Reading an antibody interface with photosystem I subunit IV

The target was photosystem I reaction center subunit IV from cyanobacteria, a small protein of the photosynthetic machinery. Its binding site combined a face of beta strands with the neighbouring loops, offering hydrophobic, aromatic and polar side chains as well as exposed backbone.

Target sequence: MAIQRGAKVRVLRKESYWYRDVGTVAAVDTSGILYPVIVRFDKINYYNINTNNFREDELEVVEEPKPKAKASS

The binder was an antibody Fv, made of heavy chain (HC) and light chain (LC) variable domains, each numbered sequentially here.

Starting design: VH: EVQLLESGPELVRLGASVKVSCKASGYTFTFHLIYWVKQSHGKSLEWIGYIFPVDGETSYNQKFKGKATLTVDKSSSTAFMHLNSLTSEDSAVYYCARASQGPGGYIIFDYWGQGTSVTVSS VL: DIVMTQAAPSVPVTPGESVSISCRSSKSLVDSNGYSPLYWFLQRPGQSPQLLIYRVSTRASGVPDRFSGSGSGTAFTLRISKVEAEDVGVYYCMQVLDGQYTFGGGTKLDVK

All structures and binding effects described here were computed, and none was measured. Each mutant was compared with the parent sequence, meaning the best design up to that point. Binder residues carry an HC or LC label, and residues without one belong to the target.

The first mutant had alanine in place of LC Gly99, a CDR-L3 residue whose backbone hydrogen bonded to the backbone of Tyr46. The mutation was predicted to be harmful and was not kept. The modelled complex was too uncertain to show what the alanine touched, so the cause remained unclear.

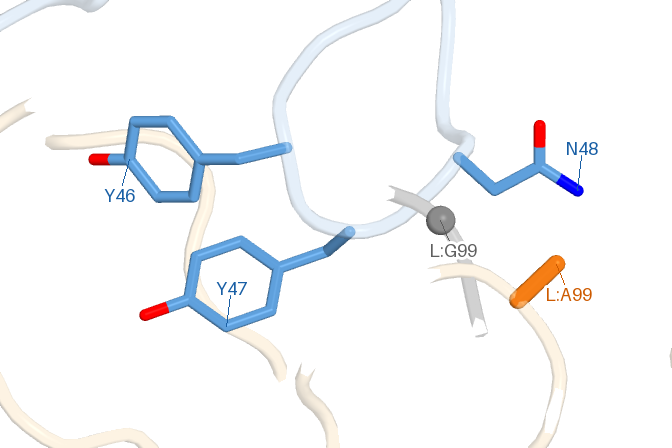
Alanine in place of LC Gly99 near target Tyr46, Tyr47 and Asn48, with the old side chain gray, the new one orange and target residues blue. The close-ups each come from a single predicted structure, whose polar contacts are dashed; the text follows the consensus of the predictions, so the two can differ.

In CDR-H3, serine was tried in place of HC Gly104, which only grazed Glu15, Tyr17 and Tyr46. This was predicted to be helpful, and the mutant became the parent sequence. The serine rested against Glu15. A small polar side chain probably added contact at little cost beside a charged neighbour, and it may also have made the loop less floppy.

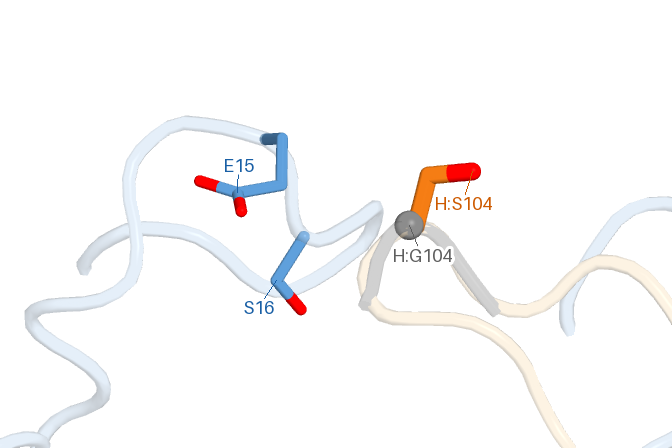
Serine in place of HC Gly104, with target Glu15 and Ser16.

Next came tyrosine in place of HC Leu33, a CDR-H1 residue that lay against Ile49. The mutation was predicted to be very helpful and joined HC Ser104 in the parent sequence. Tyrosine preserved the Ile49 contact and added a hydrogen bond to Thr51. Elsewhere, the backbone of HC Pro103 gained a hydrogen bond to Asn52, and that of HC Ser104 gained one to the backbone of Tyr17. A ring tipped with a hydroxyl seemed well matched to a spot where hydrophobic and polar side chains sat together.

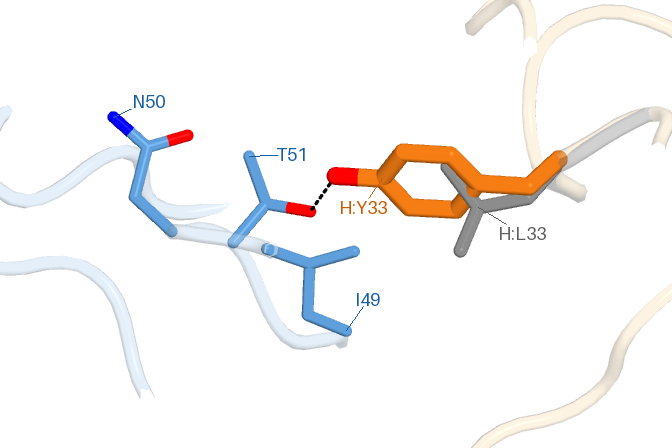
Tyrosine in place of HC Leu33, with target Ile49, Asn50 and Thr51.

Phenylalanine in place of HC Tyr33 then removed just the hydroxyl from the residue that touched Ile49 and bonded to Thr51. The change was predicted to be very harmful, so tyrosine stayed. The ring still met Ile49, but the Thr51 bond vanished and HC Gln101 lost its own contact with Ile49. Because the two residues differ only by the hydroxyl, this comparison pointed to that group as central to tyrosine's advantage.

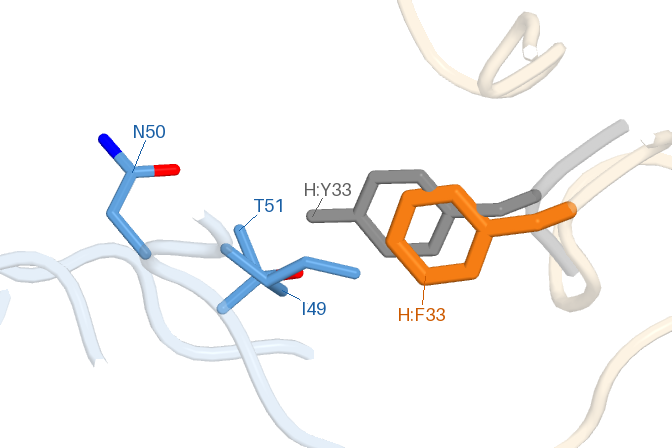
Phenylalanine in place of HC Tyr33, with target Ile49, Asn50 and Thr51.

Also in CDR-H1, HC Phe31 sat against Ala27, Asp29, Ile33, Pro36 and Ile38, while its backbone hydrogen bonded to Asn53. Tyrosine in its place was predicted to be harmful and was set aside. The new residue bonded to the backbone of Asp29 and Pro36, but lost the Ala27 contact and the Asn53 bond. Accommodating the hydroxyl probably shifted the ring within this largely hydrophobic patch. New hydrogen bonds need not repay a disturbed fit.

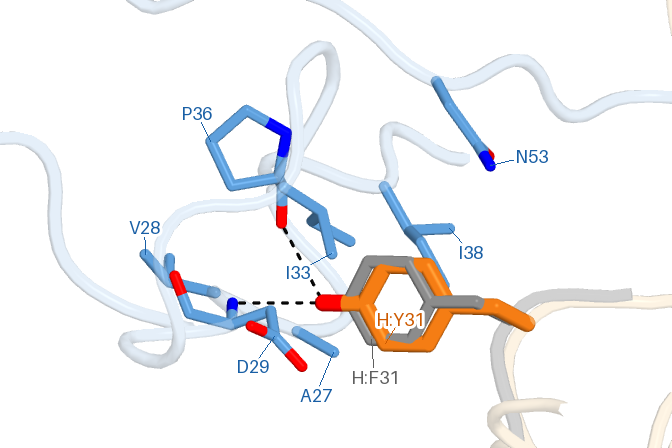
Tyrosine in place of HC Phe31, with target residues including Ala27, Asp29, Pro36 and Asn53.

Another mutant carried tryptophan in place of HC Tyr106, which leaned on Tyr47 from CDR-H3. It too was dropped, as the mutation was predicted to be harmful. Tryptophan also contacted Tyr47, so the larger ring found no new partner, and the contacts did not explain the loss.

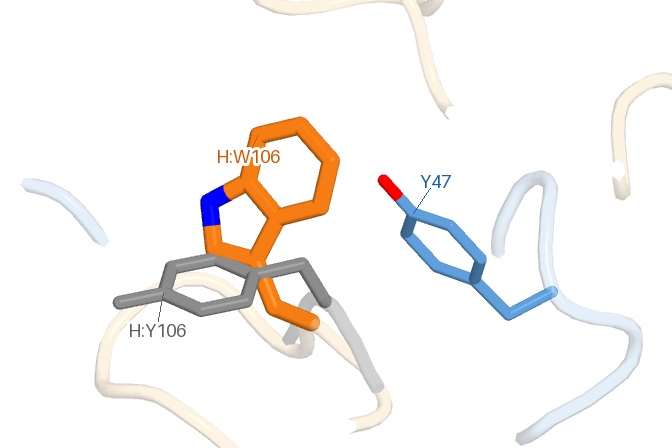
Tryptophan in place of HC Tyr106, with target Tyr47.

Leucine in place of HC Phe31 put a branched aliphatic group where the ring had spanned the patch from Ala27 to Ile38. This proved very harmful in the prediction, and phenylalanine remained. Leucine reached Asp29, Ile33 and Ile38, but gave up Ala27, Pro36 and the backbone bond to Asn53. It was apparently too short to cover the patch, however suitable its hydrophobicity.

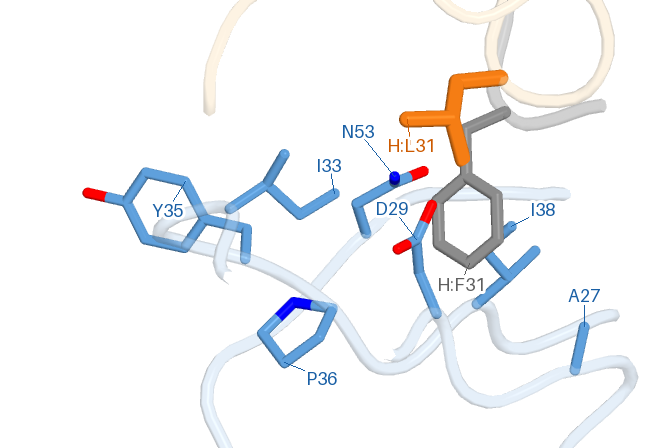
Leucine in place of HC Phe31, with target residues including Ala27, Ile33, Pro36 and Ile38.

In CDR-H2, leucine was tried in place of HC Phe52, whose ring contacted Ile38 and Thr51. The mutation was predicted to be harmless, though it offered no gain and was not adopted. Leucine made only glancing contact with Arg40 and Thr51. This ring therefore seemed to contribute much less than that of HC Phe31, where the same exchange had been costly.

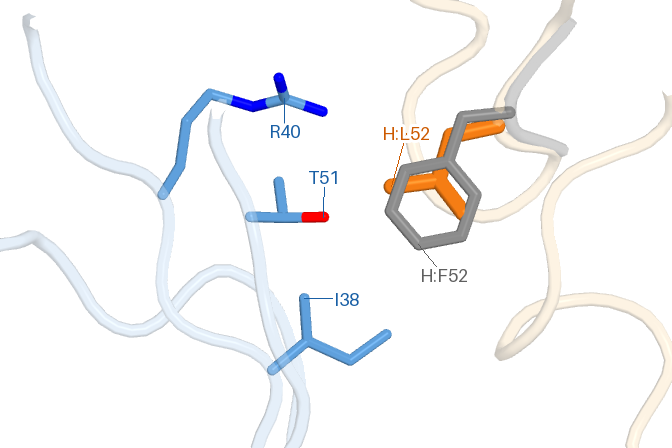
Leucine in place of HC Phe52, with target Ile38, Arg40 and Thr51.

Methionine in place of HC Phe31 presented a long, flexible side chain to the hydrophobic patch that the ring had covered. It was predicted to be harmful, though less so than leucine, and was not retained. Methionine held on to Asp29, Ile33, Pro36, Ile38 and the Asn53 bond, but missed Ala27. Tyrosine and leucine had also lost Ala27, which suggested that phenylalanine's flat, nonpolar ring filled the patch most completely.

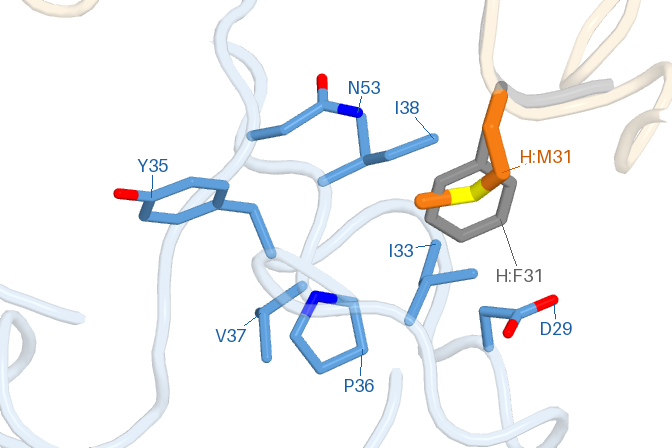
Methionine in place of HC Phe31, with target residues including Ile33, Pro36, Ile38 and Asn53.

Alanine in place of LC Gly99, the backbone partner of Tyr46, was then revisited in a parent sequence that now held HC Tyr33 and HC Ser104. This time it was predicted to be harmless, without earning adoption. The alanine touched Asn48 while the Tyr46 bond disappeared, perhaps an even trade. The earlier penalty may have reflected the different background or simply the uncertainty of that model.

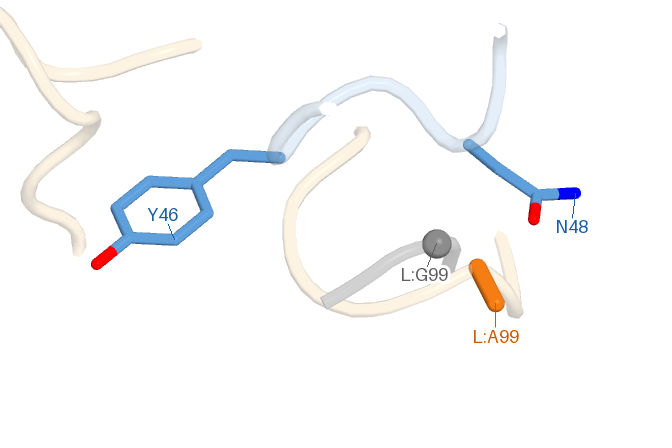
Alanine in place of LC Gly99, with target Tyr46 and Asn48.

In CDR-L1, alanine was put in place of LC Ser32, which only brushed Tyr46. The predicted effect was neutral, and serine stayed. Alanine lay against Tyr46 and hydrogen bonded to it through its backbone. These added contacts evidently counted for little, and the serine hydroxyl appeared dispensable.

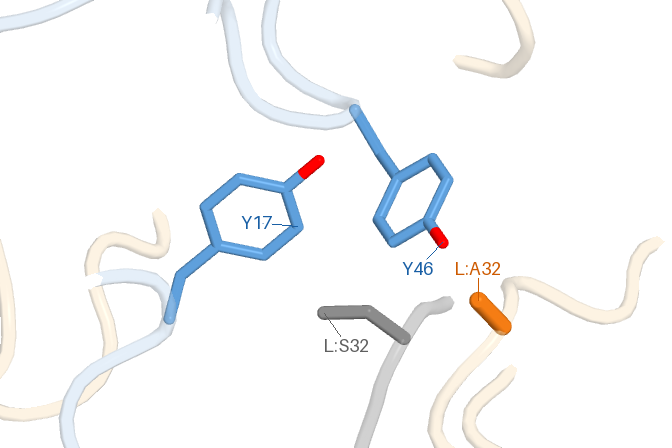
Alanine in place of LC Ser32, with target Tyr17 and Tyr46.

Back in CDR-H3, a mutant had alanine in place of HC Gly105, whose backbone bonded to Asn45. The added methyl group was predicted to be harmful and was not carried forward. Alanine kept the Asn45 bond and reached Trp18, but the backbone bonds from HC Pro103 to Asn52 and from HC Ser104 to Tyr17 both disappeared. Glycine probably allowed a loop shape that even a small side chain disturbed.

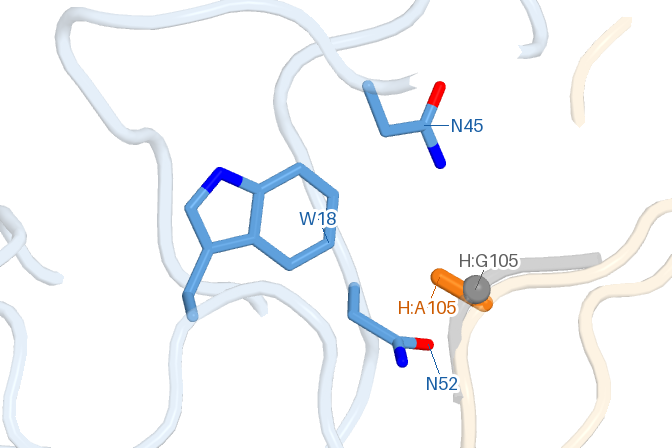
Alanine in place of HC Gly105, with target Trp18, Asn45 and Asn52.

Isoleucine was next placed at HC Tyr33, the partner of Ile49 and Thr51. The prediction marked this as very harmful, leaving the parent sequence unchanged. As with phenylalanine, contact with Ile49 survived, while the Thr51 bond and the contact between HC Gln101 and Ile49 were lost. Leucine, phenylalanine and isoleucine had now all fallen well short of tyrosine, most likely because none could supply that hydrogen bond.

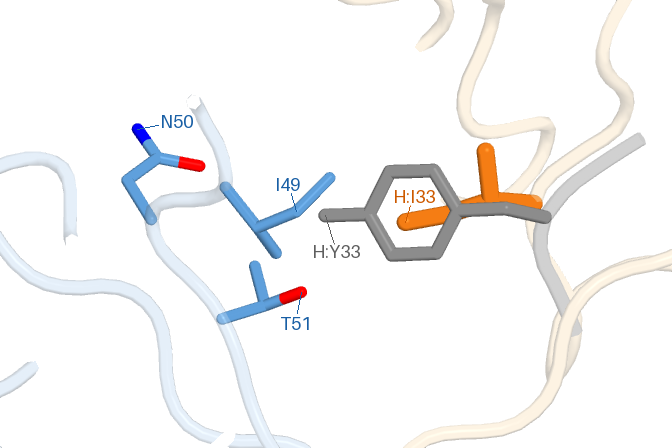
Isoleucine in place of HC Tyr33, with target Ile49, Asn50 and Thr51.

Serine in place of LC Gly99 brought a hydroxyl to the position that bonded to the Tyr46 backbone. The mutation was predicted to be harmless, and glycine was retained. Serine gave up the Tyr46 bond but touched Asn48 and hydrogen bonded to it. In this background, small residues seemed able to swap one loop contact for another with no net benefit.

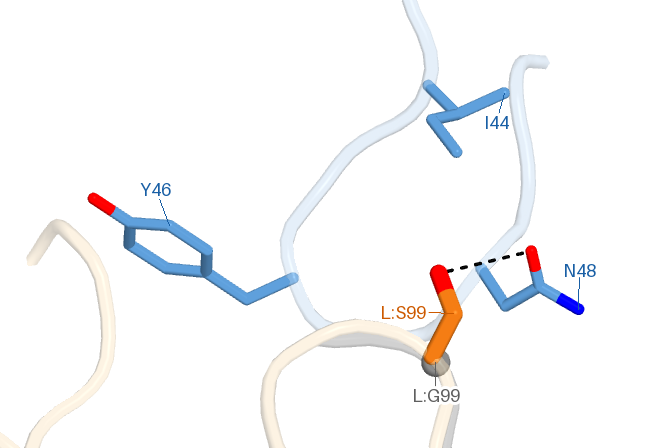
Serine in place of LC Gly99, with target Ile44, Tyr46 and Asn48.

HC Ile107 in CDR-H3 rested against both Tyr47 and Ile49. Tyrosine in its place was predicted to be very harmful and was discarded. No reliable binding geometry emerged for this mutant, so its contacts could not be read. Crowding by the larger ring was a plausible cause, but only a conjecture.

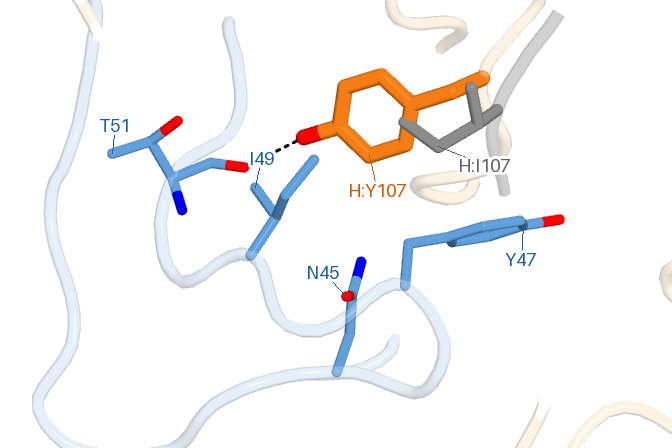
Tyrosine in place of HC Ile107, with target Asn45, Tyr47, Ile49 and Thr51.

A further mutant had isoleucine in place of HC Ser104, whose backbone was paired with that of Tyr17. Serine stayed, since the mutation was predicted to be harmful. Isoleucine preserved the backbone bond and pressed against Glu15, so no lost contact accounted for the result. A bulky hydrophobic group may have been a poor neighbour for the charged glutamate, consistent with serine outperforming both glycine and isoleucine.

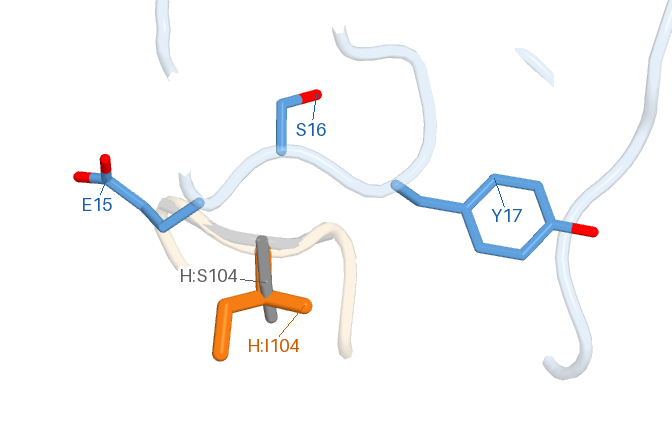
Isoleucine in place of HC Ser104, with target Glu15, Ser16 and Tyr17.

In CDR-L3, histidine was tried in place of LC Val96, one of the residues surrounding Tyr47. This was predicted to be very harmful and was rejected. Histidine still touched Tyr47, but HC Ile107 no longer did. The larger, more polar ring probably disrupted the snug hydrophobic setting that the two chains built together around that tyrosine.

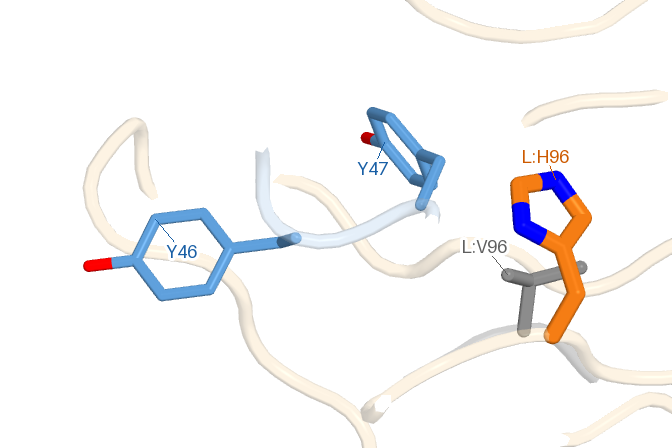
Histidine in place of LC Val96, with target Tyr46 and Tyr47.

Glutamine in place of HC Glu57 removed the charge from a CDR-H2 residue that formed a salt bridge with Arg40. The mutation was predicted to be helpful and entered the parent sequence. Glutamine lay against Arg40 and hydrogen bonded to both Arg40 and Asn50, while LC Leu97 gained contact with Tyr46. HC Asp55 also formed a salt bridge with Arg40, so a second negative charge may have added little, whereas a neutral amide could both donate and accept hydrogen bonds.

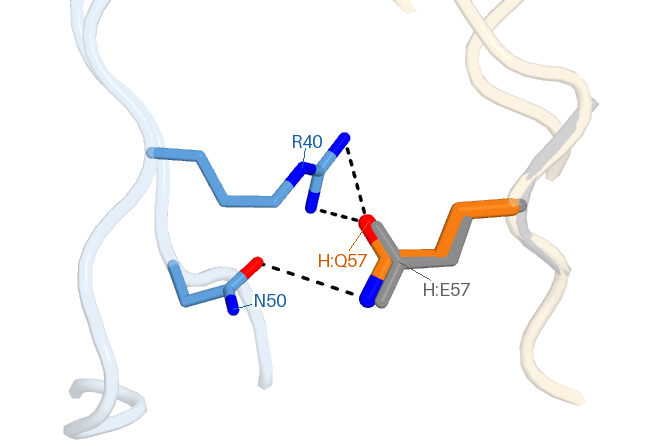
Glutamine in place of HC Glu57, with target Arg40 and Asn50.

That mutant was the best design overall. It combined HC Tyr33, HC Gln57 and HC Ser104 with an unchanged LC, had a confidently modelled interface, and was predicted to be a large improvement on the starting design.

Final design: VH: EVQLLESGPELVRLGASVKVSCKASGYTFTFHYIYWVKQSHGKSLEWIGYIFPVDGQTSYNQKFKGKATLTVDKSSSTAFMHLNSLTSEDSAVYYCARASQGPSGYIIFDYWGQGTSVTVSS VL: DIVMTQAAPSVPVTPGESVSISCRSSKSLVDSNGYSPLYWFLQRPGQSPQLLIYRVSTRASGVPDRFSGSGSGTAFTLRISKVEAEDVGVYYCMQVLDGQYTFGGGTKLDVK

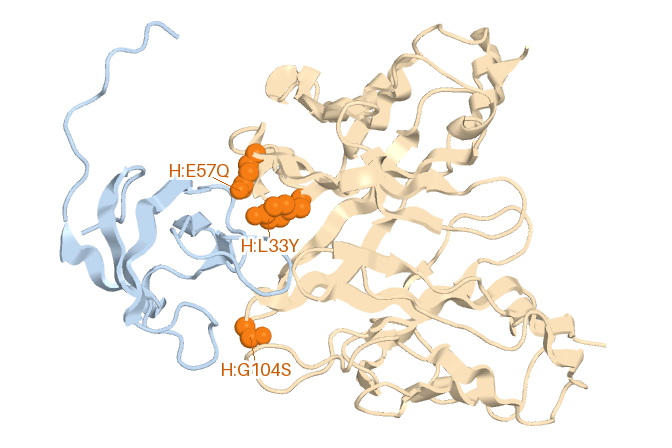
The whole final complex, with the target pale blue, the binder pale orange and side chains that differ from the start shown as orange spheres.

Taken together, the predictions favored phenylalanine at HC position 31, covering the patch around Ala27, Ile33, Pro36 and Ile38, and tyrosine at HC position 33, touching Ile49 while bonding to Thr51. Around Tyr47 they favored the compact hydrophobic side chains of HC Ile107 and LC Val96, together with HC Tyr106. In CDR-H3, a small polar residue at HC position 104 and glycine at HC position 105 suited a loop that bound largely through its backbone. Beside Arg40, a neutral amide at HC position 57 was preferred, with HC Asp55 supplying the charge. HC position 52 and LC position 32 tolerated the changes tried, as did LC position 99 in the improved background.

The predictions argued against losing the hydroxyl of HC Tyr33, adding one to HC Phe31 or replacing its ring with an aliphatic chain, and putting more bulk around Tyr47 or at HC positions 104 and 105. They favored side chains that fitted their own patch of the target while leaving neighbouring contacts intact.